# Mutational analysis of a nanobody designed against barrier-to-autointegration factor

Barrier-to-autointegration factor is a small DNA-binding protein associated with the nuclear envelope.

Target sequence: MSSTSQKHRDFVAEPMGEKPVGSLAGIGDVLGRKLEEKGFDKAYVVLGQFLVLRKDEELFREWLKETCGANAKQSRDCSGCLREWCDAFL

Starting nanobody: QVQLVETGGGLVQPGGSLRLSCTASGFTDDIGLVTWYRQAPGKQRELVAVIISIIDLENYTDSVRGRFTISRDNTKNMVYLQMNSLKPEDTAVYYCNVNGGGSWGQGTQVTVSS

The predicted pose of the binder on its target:
């Protein structure tokens, strides 16, 4: 991995609880609103999608691009954040 | 704060069935993600099944697909894992987790005699 943002470090430091989807690395206000429109308003709903895809980061990144228009960096940041979170708490 | 209690484990012969229950207390109406994990002696905890109520999706690890069914009783805030065609390889302590929480219960032991 080339670098890890403070947002990423903050997210993986604790259980996600009721954090909004915008707390995920790579997901800002624009992508977050698009995800919310489709029912993904909490980070844990996006985690659920990642787990349904059996933590396949490539499939998850494709889903994210199709669902909210994430670019390559945004989708990698989000999938890596979720992977690391899962390794720490699940 | 959510507290989780797993029940329903026991000793069963190969080919048998068990139904595990996950009872959650102290939670709000926002329980939307439930996962089951298992941990065999000397092994790492592994994902078994997941259910997301908000998008009506469920999935399973390959080794249990077609044999295990995860379900939720929305009226009782309970989640179940129906385990059919049990094999010795399914022997483990089973845990549930809700909304990616950091707390784990004591788990429930499933033992499939060989």
């Amino acid at each position: 991995m080339s670098s890890t943002s403070q947002k990423h470090r903050d997210f993986v430091a604790e259980p996600m609880g009721e954090k909004p989807v915008g707390s995920l690395a790579g997901i800002g206000d624009v992508l977050g609103r698009k995800l919310e429109e489709k029912g993904f308003d909490k980070a844990y709903v996006v985690l659920g999608q990642f787990l349904v895809l059996r933590k396949d980061e490539e499939l998850f990144r494709e889903w994210l691009k199709e669902t909210c228009g994430a670019n390559a960096k945004q989708s990698r940041d989000c999938s890596g954040c979720l992977r690391e979170w899962c390794d720490a708490f699940l | 704060q959510v507290q989780l209690v797993e029940t329903g484990g026991g000793l069963v012969q190969p080919g048998g069935s068990l139904r595990l229950s996950c009872t959650a207390s102290g939670f709000t109406d926002d329980i939307g993600l439930v996962t089951w994990y298992r941990q065999a002696p000397g092994k790492q905890r592994e994902l078994v099944a997941v259910i997301i109520s908000i998008i009506d999706l469920e999935n399973y690890t390959d080794s249990v697909r077609g044999r295990f069914t995860i379900s939720r009783d929305n009226t009782k805030n309970m989640v179940y894992l129906q385990m059919n065609s049990l094999k010795p390889e399914d022997t483990a302590v089973y845990y549930c987790n809700v909304n990616g929480g950091g707390s784990w219960g004591q788990g429930t032991q499933v033992t499939v005699s060989s």

The site comprised a helical surface of the target, including Tyr44, Val45, Leu47, Gly48, Leu51 and Val52, bordered by loop residues such as Met16, Glu18, Gly39, Phe40 and Arg54. Both chains are numbered sequentially, without antibody numbering conventions.

All structures were computed, and every gain, loss or retention of binding was a prediction rather than a measurement. Each design was made from, and compared with, the best one so far, termed the parent. All mutations were in the nanobody.

## 1. L33D and I55R

L33D in CDR1 with I55R in CDR2 was strongly disfavored by the calculation. Leu33 had packed against the target's Tyr44, Leu47 and Gly48, and Ile55 against its Phe40. The variant could not be placed reliably. Charges probably suited these nonpolar surroundings poorly, although the two effects were not separated.

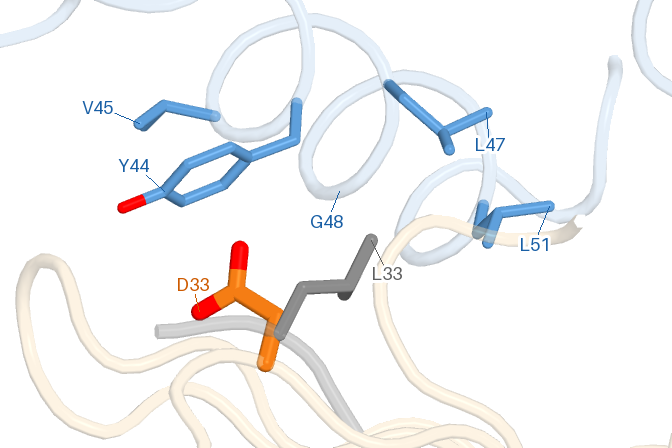
L33D laid onto the parent's pose near target Tyr44, Leu47 and Gly48, with the old side chain gray, the new one orange and target residues blue. These views use one predicted model apiece and draw its polar contacts as dashes; the text goes by what most predictions agree on, which may be fewer bonds.

## 2. G102I

The CDR3 mutation G102I underperformed in silico. Gly102 had only grazed the target's Pro15, and with isoleucine the binding mode became uncertain. A branched side chain may have crowded or stiffened the loop.

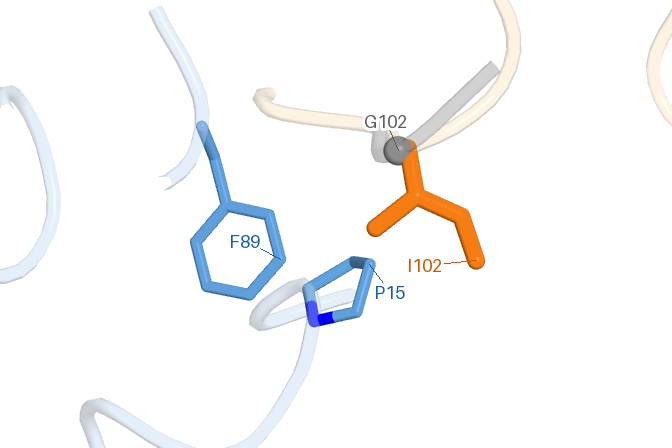
G102I laid onto the parent's pose, with target Pro15 and Phe89.

## 3. G32A

G32A, in CDR1, was predicted to be harmful. Gly32 had lain at the fringe of the target's Tyr44, and the alanine variant had no dependable pose. That slight contact explained little, but the loop may need glycine's conformational freedom.

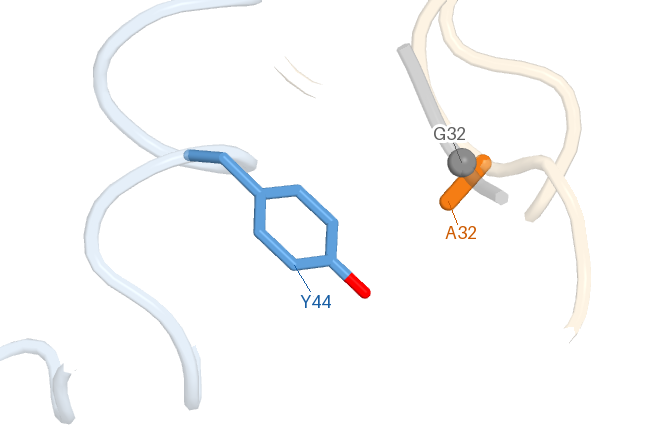
G32A beside target Tyr44.

## 4. I55N

The calculation strongly favored I55N in CDR2, and this design became the parent. Ile55 had packed on the target's Phe40, whereas Asn55 made no persistent contact. Instead, neighboring Ile54 gained packing on the target's Gly39 and Phe40, and Asn59 on its Arg54. A polar residue at 55 may have let the loop settle with Ile54 facing the target.

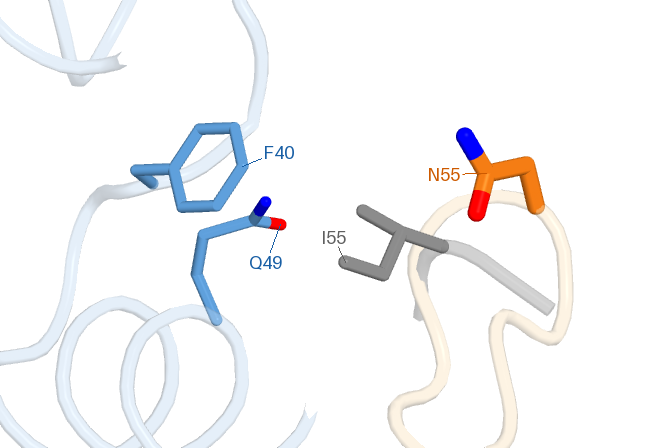
I55N with target Phe40 and Gln49.

## 5. D29S and G100A

Together, D29S in CDR1 and G100A in CDR3 outperformed the parent in silico, and both were carried forward. Ser29 replaced a like-charge approach to the target's Glu18 with a hydrogen bond. Gly100 had brushed the target's Met16, Trp85 and nearby residues, whereas Ala100 packed on Met16. Framework Trp104 lost its contact with the target's Leu90. This comparison alone could not apportion the gain.

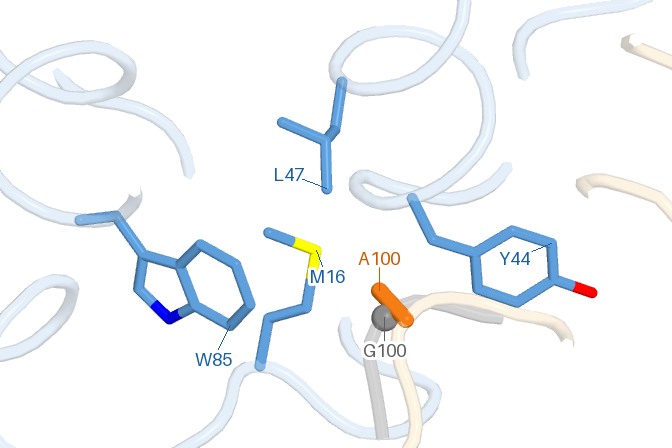
G100A among target Met16, Tyr44, Leu47 and Trp85.

## 6. S29D

The reversion S29D was predicted to be harmless but no improvement, so serine stayed. Asp29 packed against the target's Glu18, trading the hydrogen bond for like-charge proximity. Since this made little difference, the preceding gain probably came mainly from the added methyl group of Ala100.

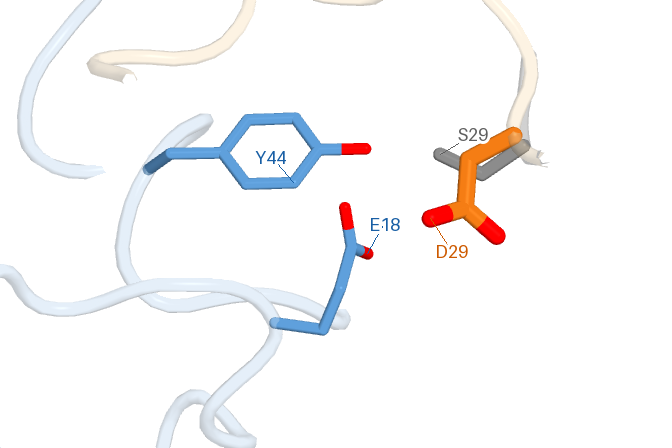
S29D with target Glu18 and Tyr44.

## 7. N99F

N99F, in CDR3, was disfavored by the calculation. Asn99 had both packed on and hydrogen-bonded to the target's Tyr44. Phe99 packed on Tyr44 and Glu18 but could not form that bond. Binder Ile52 gained contacts with the target's Gln49 and Val52, and Trp104 with its Leu90, yet the extra packing apparently did not make up for losing the small amide.

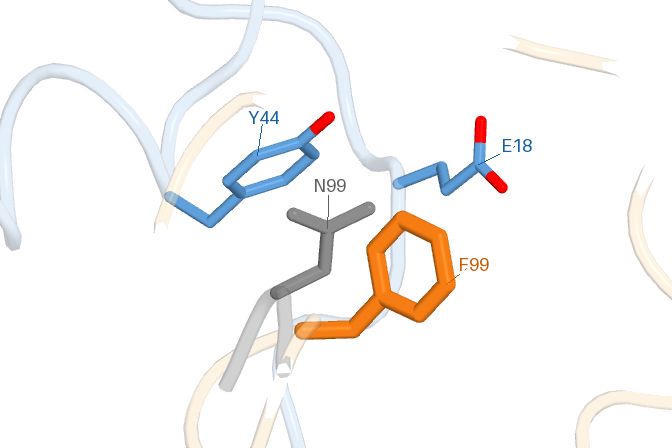
N99F with target Glu18 and Tyr44.

## 8. L57V and N59P

The CDR2 pair L57V and N59P underperformed in silico. Leu57 had lightly touched the target's Gln49 and Val52, while Asn59 had hydrogen-bonded to the Val52 backbone and packed on Val52 and Arg54. Neither replacement held a contact. Proline cannot donate a hydrogen bond, making it the likelier, though unproven, cause.

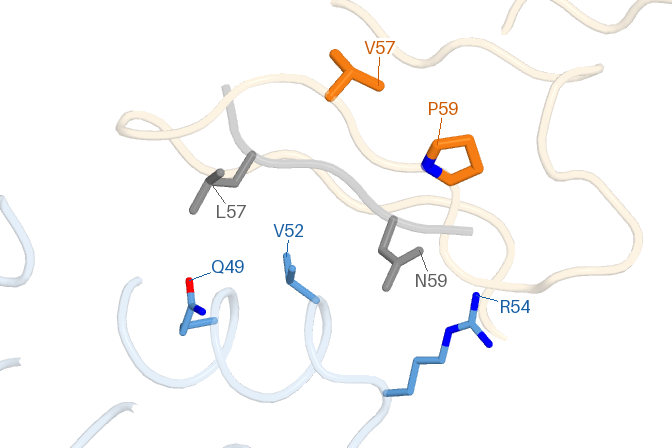
L57V and N59P with target Gln49, Val52 and Arg54.

## 9. G32Y and N99K

Combining G32Y in CDR1 with N99K was predicted to be very harmful. Tyr32 reached the target's Val45. Lys99 formed a salt bridge with the target's Glu18 and still packed on Tyr44, but the hydrogen bonds from binder positions 99 and 29 disappeared. Both mutated positions had already proved sensitive, so either could have outweighed the new contacts.

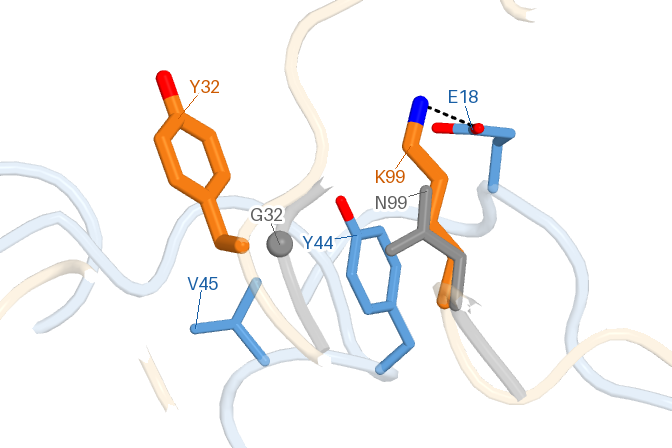
G32Y and N99K with target Glu18, Tyr44 and Val45.

## 10. D30E

The calculation was indifferent to D30E in CDR1, which was not adopted. Both acids only skimmed the target's Tyr44, consistent with a peripheral position that tolerated a longer side chain of the same charge.

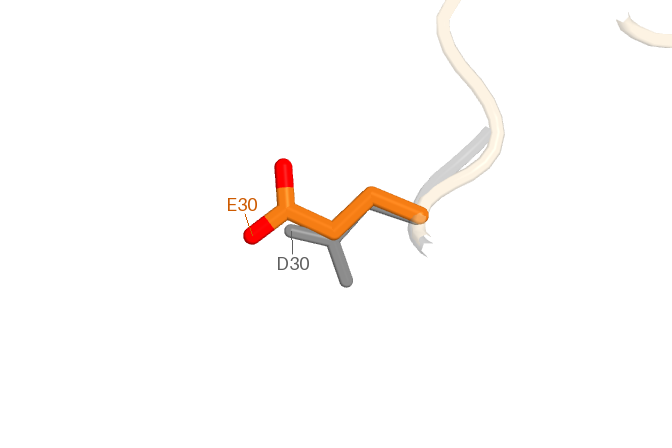
D30E, with no target residue near enough to be drawn.

## 11. I54V

I54V, in CDR2, was predicted to be helpful and entered the parent. Valine kept isoleucine's packing on the target's Gly39 and Phe40 while giving up contact with its Val45. The smaller branched side chain may have fitted more comfortably against this loop.

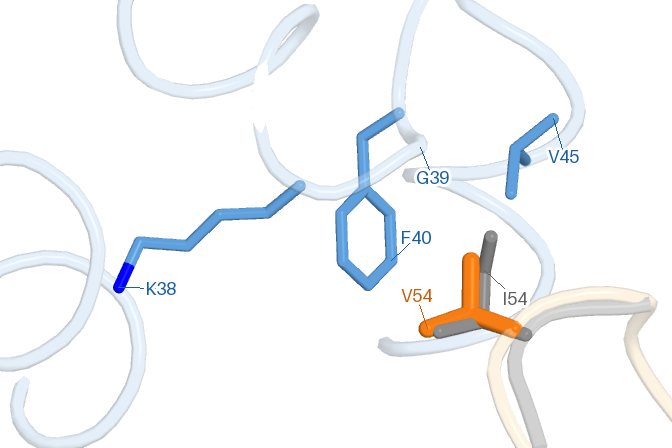
I54V with target Lys38, Gly39, Phe40 and Val45.

## 12. L33M and N99V

L33M with N99V underperformed severely in silico. Met33 retained leucine's packing on the target's Tyr44, Leu47 and Gly48, but Val99 left Tyr44 for the target's Gly17 and Glu18. Binder Gly32 and Ala100 gained backbone hydrogen bonds to Tyr44 and Gly17, respectively, and framework Tyr37 packed on the target's Leu90. Losing Asn99 plausibly outweighed these additions, although methionine may also have contributed.

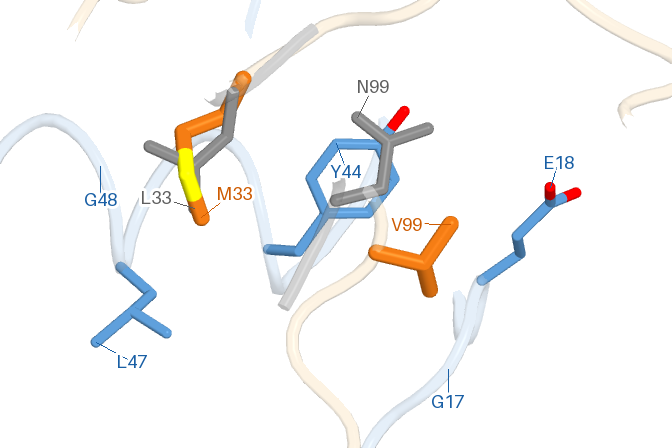
L33M and N99V with target Gly17, Glu18, Tyr44, Leu47 and Gly48.

## 13. V50L and E58F

The calculation heavily disfavored V50L with E58F, both in CDR2. Leu50 packed on the target's Leu51 and Val52 just as valine had, while Phe58 lost glutamate's faint contact with Val52. Binder Val54 gained contact with the target's Val45. These small shifts did not explain the loss; crowding at 50 or an exposed ring at 58 were possibilities.

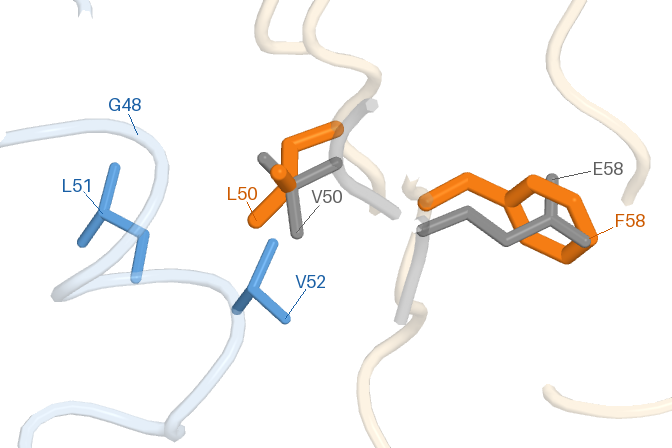
V50L and E58F with target Gly48, Leu51 and Val52.

## 14. V34A and E58T

V34A in CDR1 with E58T in CDR2 was favored by the calculation, and the parent acquired both. Position 34 had no lasting target contact before or after, and Thr58, like glutamate, merely grazed the target's Val52. The contacts offered no explanation, and neither mutation could be credited alone.

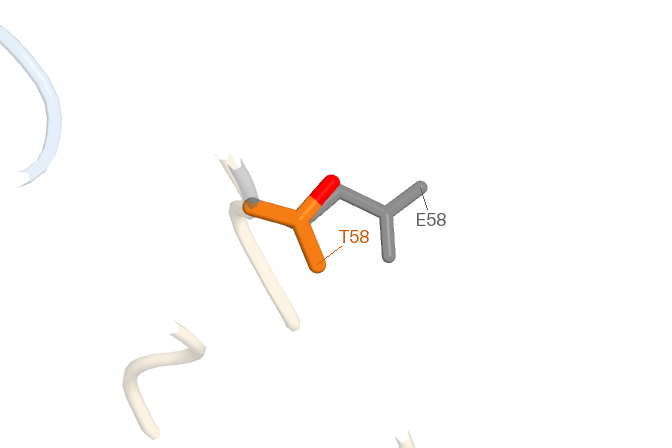
E58T, with no target residue close enough to appear.

## 15. L57A

L57A performed on a par with the parent in silico, and leucine was retained. Leu57 had packed on the target's Val52 in this parent, whereas alanine scarcely reached it, and binder Ile52 lost contact with the target's Phe40. Bulk at 57 thus seemed dispensable, strengthening the suspicion against N59P in design 8.

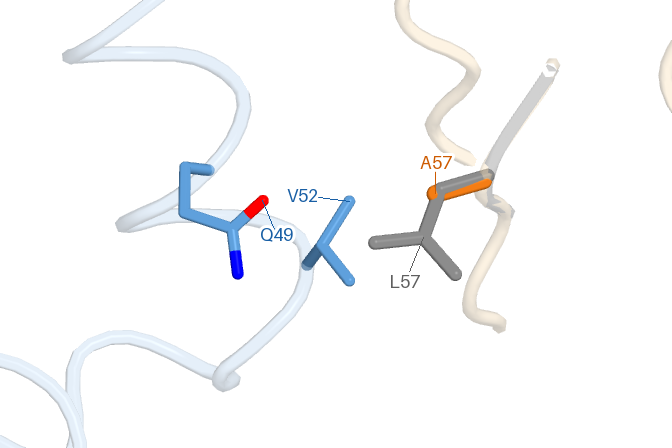
L57A with target Gln49 and Val52.

## 16. N99E

N99E was predicted to be highly harmful. Glu99 preserved both the packing and the hydrogen bond with the target's Tyr44, but brought a negative charge close to its Glu18. Binder Ser29 lost its bond to Glu18, and Ile52 its packing on the target's Phe40. Bonding to Tyr44 was evidently insufficient, perhaps because the side chain also had to be short and neutral.

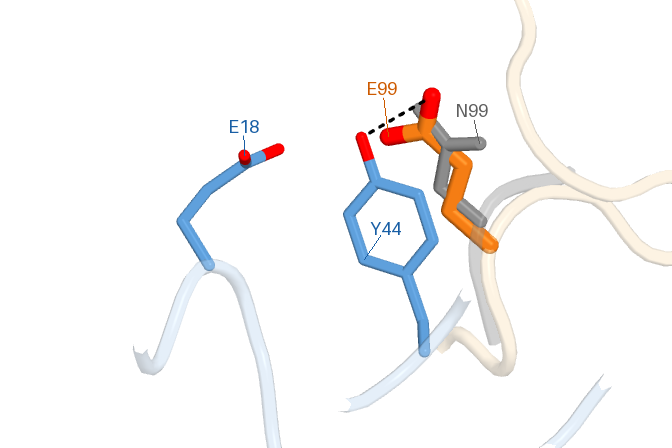
N99E with target Glu18 and Tyr44.

## 17. N99G

N99G fell short of the parent in silico. Glycine kept only a marginal contact with the target's Tyr44, and binder Ser29 again lost its bond to the target's Glu18. This suggested that asparagine contributed actively, beyond simply avoiding bulk and charge.

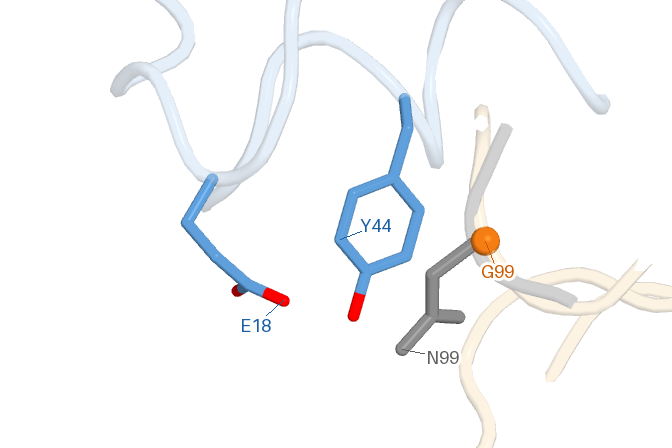
N99G with target Glu18 and Tyr44.

## What the predictions favored at this site

Design 14 was the best overall, carrying D29S, V34A, I54V, I55N, E58T and G100A. It far outperformed the starting nanobody in silico, and its interface was predicted with confidence.

Final sequence: QVQLVETGGGLVQPGGSLRLSCTASGFTSDIGLATWYRQAPGKQRELVAVIISVNDLTNYTDSVRGRFTISRDNTKNMVYLQMNSLKPEDTAVYYCNVNAGGSWGQGTQVTVSS

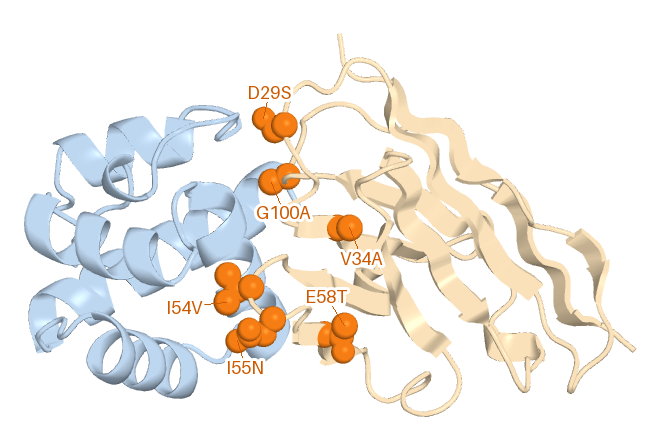
The final complex, with the target pale blue, the binder pale orange and side chains differing from the start as orange spheres.

The predictions favored moderately sized aliphatic side chains over the target's helical surface: binder Leu33 on Tyr44, Leu47 and Gly48, and binder Leu47, Val50 and Ile52 across the target's Gly48, Leu51 and Val52. At the bordering loops, small nonpolar residues were preferred, with Val54 on the target's Gly39 and Phe40 and Ala100 on its Met16. Position 55 did much better with asparagine than isoleucine.

Neutral amides supplied the apparent polar anchors, Asn99 to the target's Tyr44 and Asn59 to its Val52 backbone. Framework Asp62 formed a salt bridge with the target's Arg54, although its value was untested. Positions 29, 30 and 57 tolerated the changes tried singly.

The calculations argued against replacing Gly32, Gly102 or Asn99, and especially against an acid at 99 beside the target's Glu18. Charges at 33 and 55, proline at 59 and added bulk at 50 and 58 were also disfavored, though only within paired mutations.